Interviewer: The target is an HTH merR-type domain-containing protein from Bacillota: MESSSKDPVFSISVAARLVGTSIRVLRYYEEMGLITPYRTDGNTRLYSDHNIKKLKLVFLLQKEKEVNLSGIKIILGIIADQKMTDGKVKELLLKF

The starting binder is a nanobody, numbered sequentially along its chain: EVQLVESGGGLVQAGGSLRLSCVASGIGANTDHMAWYRQPPGNERDWVATIIRDETDYADSVKGRFTVSRDNAKNTLYLQMNSLEPEDTATYYCWDVPKAIWGQGTLVTVSS

Structure prediction before any mutation:
Amino acid sequence: MESSSKDPVFSISVAARLVGTSIRVLRYYEEMGLITPYRTDGNTRLYSDHNIKKLKLVFLLQKEKEVNLSGIKIILGIIADQKMTDGKVKELLLKF
Amino acid sequence: EVQLVESGGGLVQAGGSLRLSCVASGIGANTDHMAWYRQPPGNERDWVATIIRDETDYADSVKGRFTVSRDNAKNTLYLQMNSLEPEDTATYYCWDVPKAIWGQGTLVTVSS
């Protein structure tokens, strides 16, 4: 569980359940470049805790802040470029 | 701007059927990548069904009873709900996945 939050341990079906969405939406988000799950040699998707947290952020932005996918790509890019911590991201989202 | 308007909700007895509609209007409106969610009284919104282009997916609790479809000529998304149960009571929302737009919701009440 958790020697590292980046270990790819969750199937797509488990990831969809944890986030509260469909497998089809997760595949669509990968196609759109929002997330890159690990791919096994057999081309099976595996998601990490870090992937799950990112997906939950995406859905929060979409459902609560009504940010479209283009805007989310920009926000995720800024978060990565600025190396923002989870705490800093949460702090900023509470302001908006 | 794109707006989504749901209709077709109402009171129905257990075992009955309803068909919900979601009309997308405005410049750039389409029904290419859509989902249905529902919010039971006092609870969070739960995913119900998704259509991404022509591929559909359903929550386990509704699989086999609910069918999502669309009429592209009318920019309208449908949710056919059969064999309704009291646990299906909720406000139903359509959702445009890439645009992040909710409809206003339509109430479905299933009585025993």

How does it sit?

Designer: The binder's CDR2 lies against target Ser22 and Arg24, while His33 in CDR1 touches target Tyr28. CDR3 spans target Tyr28, Tyr29, Gln62, Glu66 and Leu69, with framework aromatics on either side. All structures and binding outcomes here are computed, and none has been measured.

Interviewer: Each variant builds on the parent, the best design so far. What about valine 97 to isoleucine, lysine 99 to arginine and alanine 100 to glycine, in CDR3?

Designer: Predicted affinity falls. Ile97 loses valine's contact with target Tyr29, Arg99 remains peripheral, and Gly100 gives up alanine's packing against target Gln62 and Glu66. The three effects cannot be separated.

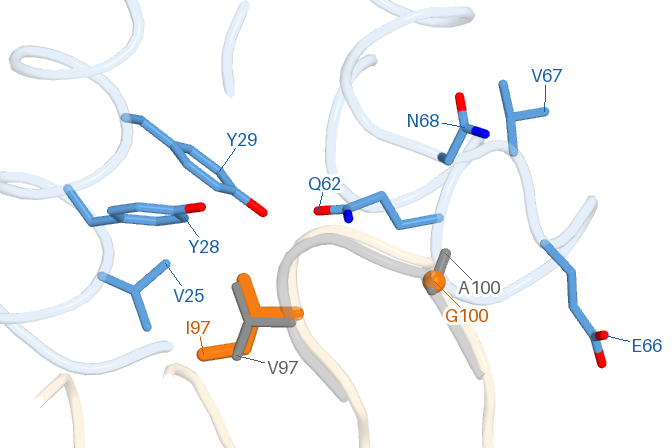
Valine 97 to isoleucine and alanine 100 to glycine near target Tyr28 and Gln62, with old side chains gray, new ones orange and target residues blue. Throughout, dashed lines are the polar contacts of just the one model drawn; the text follows the consensus of the predictions, so the two can differ.

Interviewer: And threonine 56 to isoleucine and aspartate 57 to glutamate in CDR2, with proline 98 to valine?

Designer: Predicted affinity drops sharply, and no reliable pose emerges. The parent's Asp57 hydrogen-bonds to the target's Ile23 backbone, and Pro98 pairs backbones with target Leu69. A longer acid or a more flexible loop might upset these.

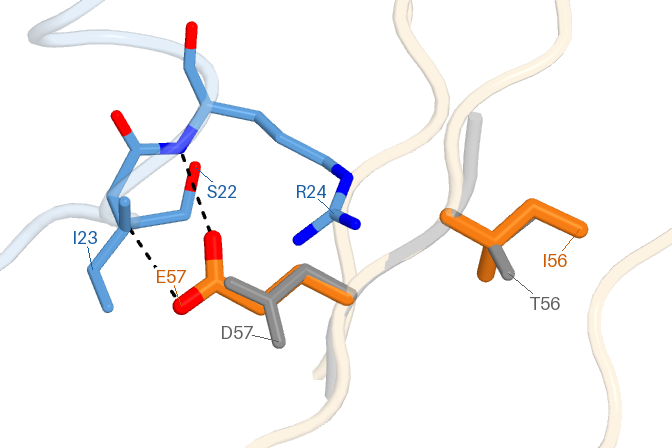
Aspartate 57 to glutamate and threonine 56 to isoleucine near target Ser22, Ile23 and Arg24.

Interviewer: Threonine 50 to glycine, isoleucine 52 to valine and threonine 56 to asparagine, all in CDR2?

Designer: These are expected to reduce affinity greatly, leaving the placement uncertain. Glycine lacks the hydroxyl that bonds to target Ser22, and valine offers less surface to target Arg24 and Tyr28.

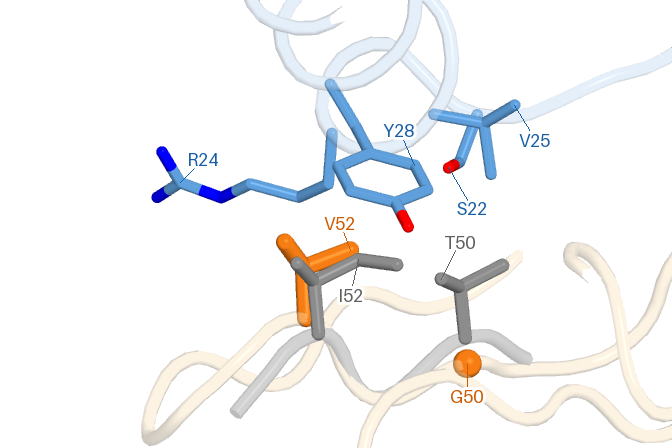
Isoleucine 52 to valine and threonine 50 to glycine on the parent's pose, near target Ser22 and Tyr28.

Interviewer: What of isoleucine 52 to valine, aspartate 57 to asparagine and, in CDR3, tryptophan 95 to asparagine?

Designer: Predicted affinity falls, with no dependable structure. The set removes a charge beside target Arg24 and a broad ring resting on target Gln62 and Lys63; either could matter.

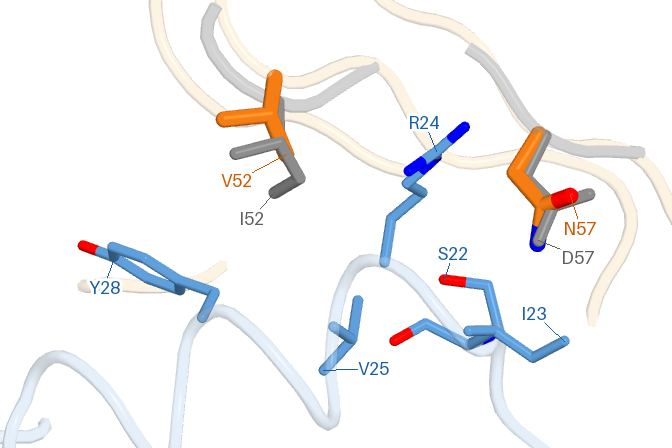
Aspartate 57 to asparagine and isoleucine 52 to valine on the parent's pose, near target Arg24 and Tyr28.

Interviewer: Alanine 100 to asparagine alone?

Designer: A steep fall in affinity is predicted, and the binder finds no clear position. Alanine's methyl fits against target Gln62 and Glu66, where an amide may be too bulky.

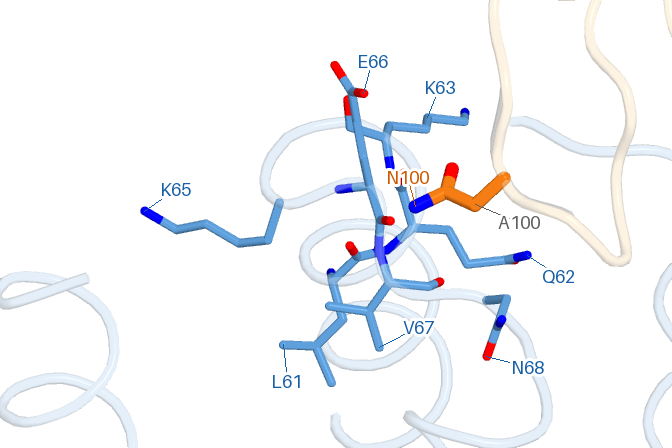
Alanine 100 to asparagine on the parent's pose, near target Gln62 and Glu66.

Interviewer: And threonine 50 to arginine?

Designer: Predicted affinity plunges, without a trustworthy pose. A long, positive side chain replaces the compact partner of target Ser22, plausibly crowding the site and repelling target Arg24.

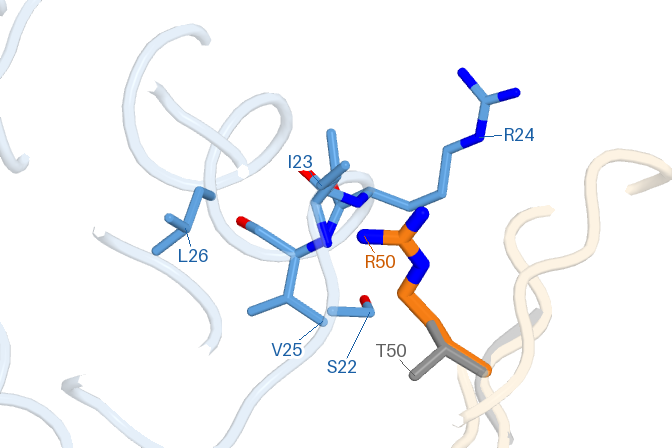
Threonine 50 to arginine on the parent's pose, near target Ser22 and Arg24.

Interviewer: Histidine 33 to asparagine, glutamate 55 to glutamine and aspartate 57 to serine?

Designer: The trio is expected to reduce affinity severely, and the complex is unresolved. It removes both CDR2 acids beside target Arg24, including Glu55's salt bridge, along with the ring touching target Tyr28.

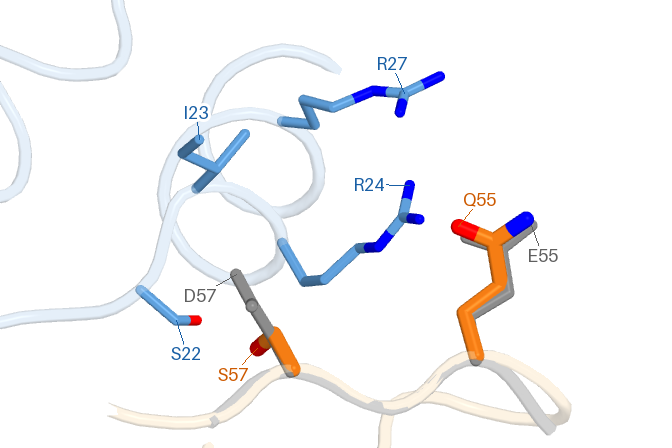
Aspartate 57 to serine and glutamate 55 to glutamine on the parent's pose, near target Ser22 and Arg24.

Interviewer: Valine 97 to isoleucine, proline 98 to aspartate and alanine 100 to serine?

Designer: Predicted affinity rises, making this the parent. Asp98 keeps the backbone bond to target Leu69 and hydrogen-bonds to target Tyr28, as binder His33 now does. Ser100 retains alanine's packing while bonding to target Gln62 and the Val67 backbone. Ile97 again loses target Tyr29, so the polar additions seem the likelier help, though none is isolated.

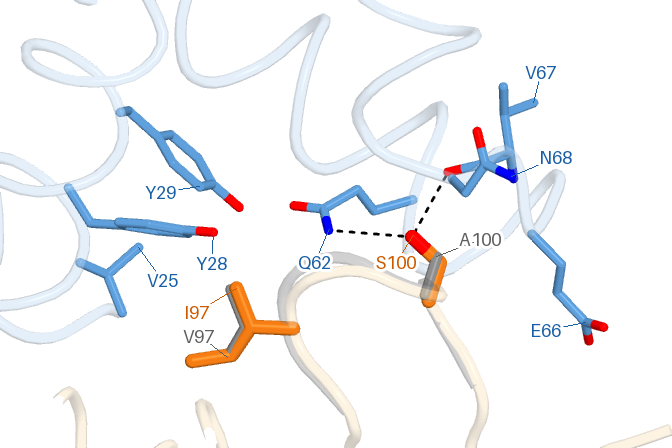
Alanine 100 to serine and valine 97 to isoleucine near target Tyr28, Gln62 and Val67.

Interviewer: Arginine 53 to valine in CDR2, with isoleucine 97 to methionine and aspartate 98 to asparagine?

Designer: Predicted affinity falls a long way. Met97 touches more of the target and Asn98 keeps aspartate's bonds, but Arg53's salt bridge to target Glu31 disappears, as does Thr50's bond to target Ser22. Extra contact evidently guarantees nothing.

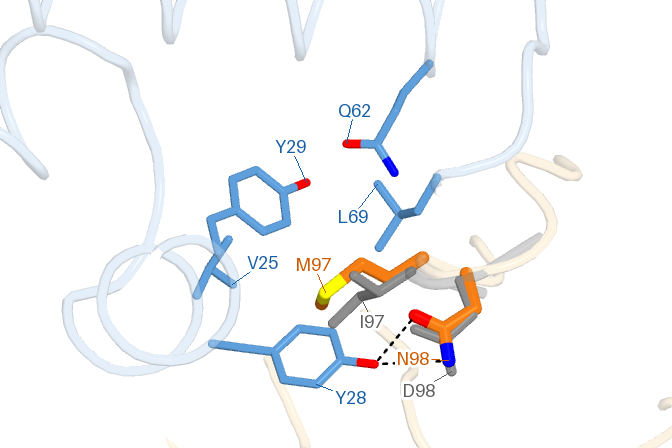
Isoleucine 97 to methionine and aspartate 98 to asparagine near target Val25, Tyr28 and Leu69.

Interviewer: Serine 100 to glycine?

Designer: That is expected to reduce affinity. Serine's two hydrogen bonds vanish, glycine only grazes the target, and binder Tyr37 loses its bond to target Lys63. The small side chain seems to anchor the loop.

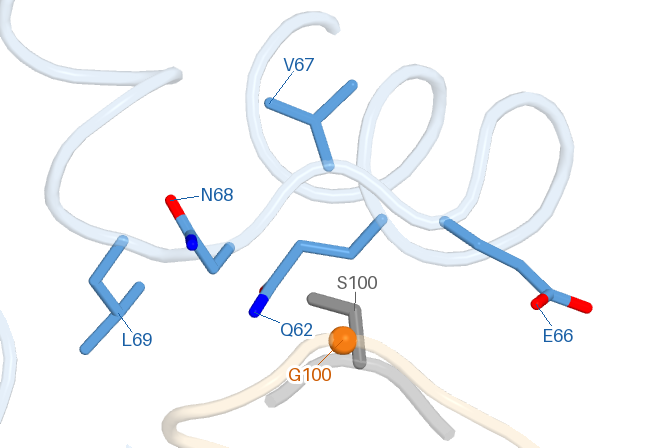
Serine 100 to glycine near target Gln62, Glu66 and Val67.

Interviewer: Threonine 50 to asparagine?

Designer: This is expected to enhance affinity, and it carries forward. Asn50 preserves the bond to target Ser22 and reaches target Val25. Binder Asp57 trades its backbone bond for a salt bridge with target Arg24, and Ile97 gains target Tyr29. The amide's extra reach may seat the binder better.

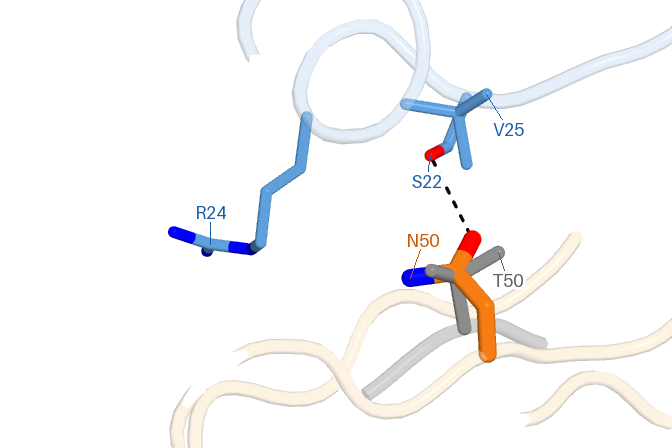
Threonine 50 to asparagine near target Ser22, Arg24 and Val25.

Interviewer: Glycine 28 to asparagine in CDR1, arginine 53 to glutamate and aspartate 57 to serine?

Designer: Predicted affinity rises, and all three join the parent. The contacts do not explain it: binder Asn28 and Glu53 make no lasting contact, Ser57 only brushes the target, and salt bridges to target Glu31 and Arg24 are lost. Those two bridges appear dispensable here, with Glu55 still pairing with Arg24.

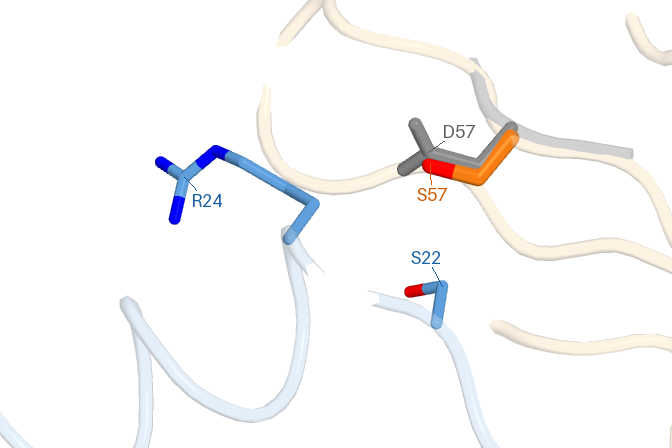
Aspartate 57 to serine near target Ser22 and Arg24.

Interviewer: Isoleucine 52 to phenylalanine, glutamate 55 to glutamine and tryptophan 95 to phenylalanine?

Designer: A large drop in affinity is predicted, with no convincing pose. The remaining salt bridge to target Arg24 is removed, position 52 grows bulkier, and a smaller ring faces target Phe59, Gln62 and Lys63. Any could be responsible.

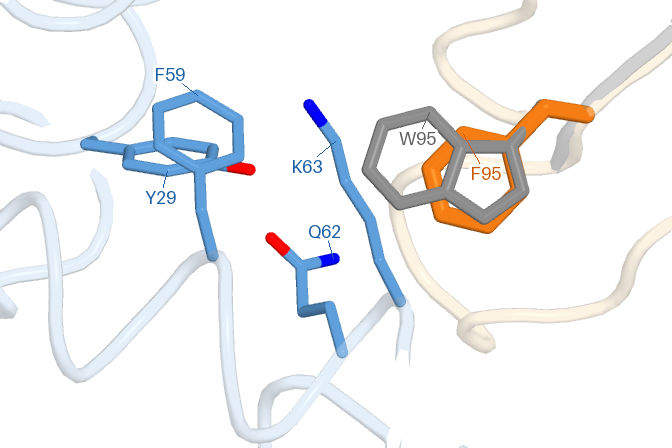
Tryptophan 95 to phenylalanine on the parent's pose, near target Phe59, Gln62 and Lys63.

Interviewer: What about reverting asparagine 50 to threonine?

Designer: Predicted affinity falls steeply. The bond to target Ser22 goes, and binder Ile97 loses target Tyr29. Threonine makes that bond in the starting design, so its fit apparently depends on the surrounding residues.

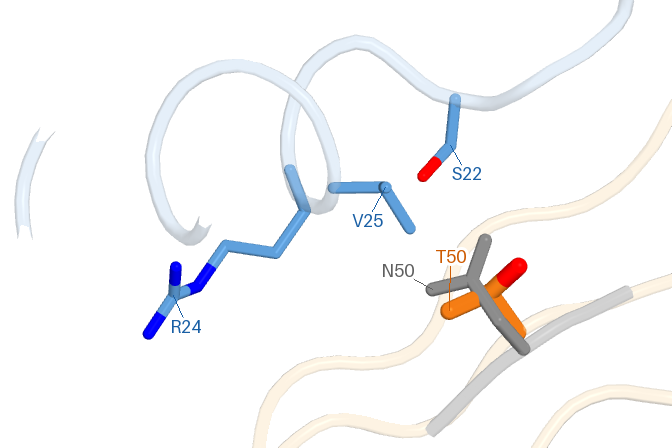
Asparagine 50 to threonine near target Ser22 and Val25.

Interviewer: Aspartate 98 to glutamate?

Designer: Expected affinity declines. The backbone bond to target Leu69 survives, but both this residue and binder His33 lose their hydrogen bonds to target Tyr28. The charge is unchanged, which suggests length matters.

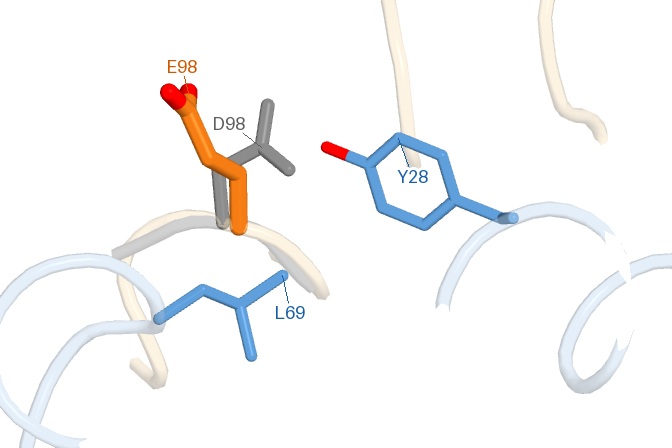
Aspartate 98 to glutamate near target Tyr28 and Leu69.

Interviewer: Serine 100 to glutamine?

Designer: It is expected to reduce affinity drastically, and no credible pose forms. Like asparagine, glutamine probably overfills the space by target Gln62 and Val67, where serine bonds.

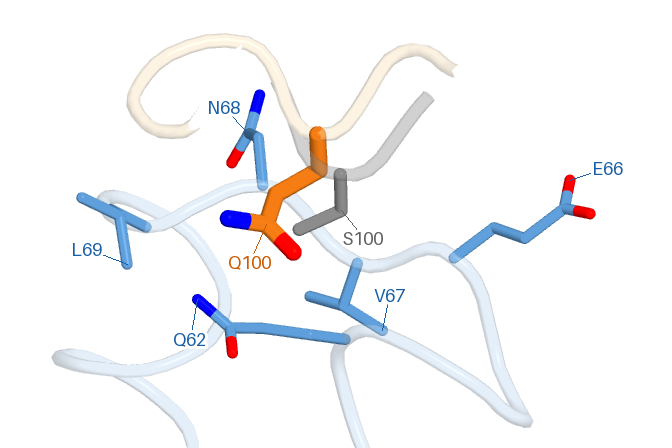
Serine 100 to glutamine near target Gln62, Glu66 and Val67.

Interviewer: Histidine 33 to threonine, serine 57 to asparagine and serine 100 to alanine?

Designer: Predicted affinity tumbles, leaving the pose in doubt. The set removes the ring bonded to target Tyr28 and the hydroxyl bonded to target Gln62 and Val67. Alanine supports a pose in the starting design, so it may not be the whole cause.

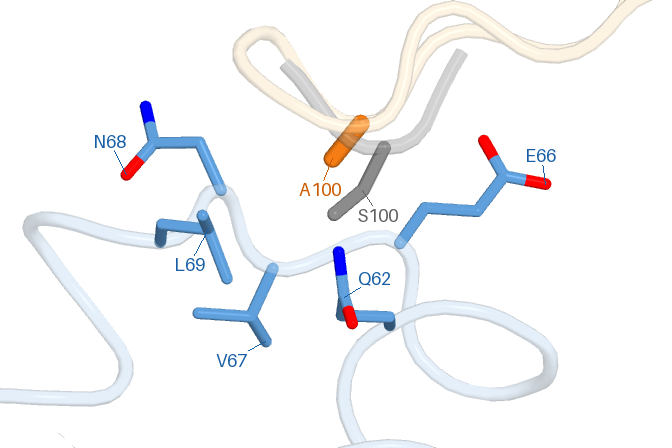
Serine 100 to alanine on the parent's pose, near target Gln62 and Val67.

Interviewer: Which design comes out best?

Designer: The one carrying Asn28, Asn50, Glu53, Ser57, Ile97, Asp98 and Ser100. Its interface is confidently modelled, and its predicted affinity is far above the starting design's. Its sequence is: EVQLVESGGGLVQAGGSLRLSCVASGINANTDHMAWYRQPPGNERDWVANIIEDETSYADSVKGRFTVSRDNAKNTLYLQMNSLEPEDTATYYCWDIDKSIWGQGTLVTVSS

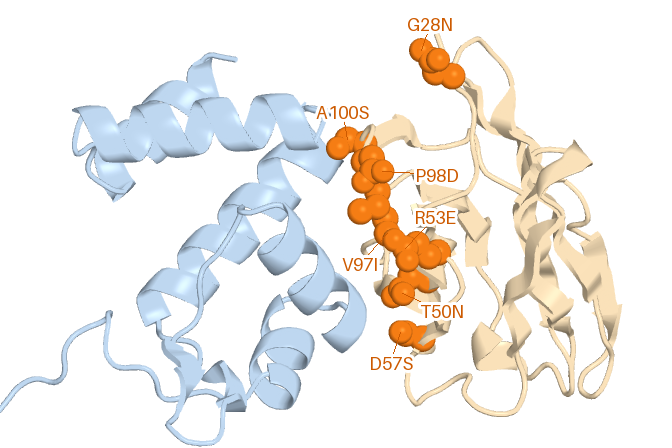
The final complex, with the target pale blue, the binder pale orange and side chains that differ from the start as orange spheres.

Interviewer: So what does this target want from a binder?

Designer: The predictions favor short polar side chains of the right length: Asn50 for target Ser22, Asp98 for target Tyr28, and Ser100 for target Gln62 and Val67. Single mutations support each choice.

They also favor keeping His33 on target Tyr28, Glu55 paired with target Arg24, branched hydrophobic residues at 52 and 97, and Trp95 against target Phe59, Gln62 and Lys63, though these change only in groups. Binder Tyr37, Trp47 and Trp102 add framework contacts but are never varied.

The predictions argue against arginine at 50, threonine there once asparagine is available, glutamate at 98, and glycine or an amide at 100. Fit appears to count for more than added bulk or extra salt bridges.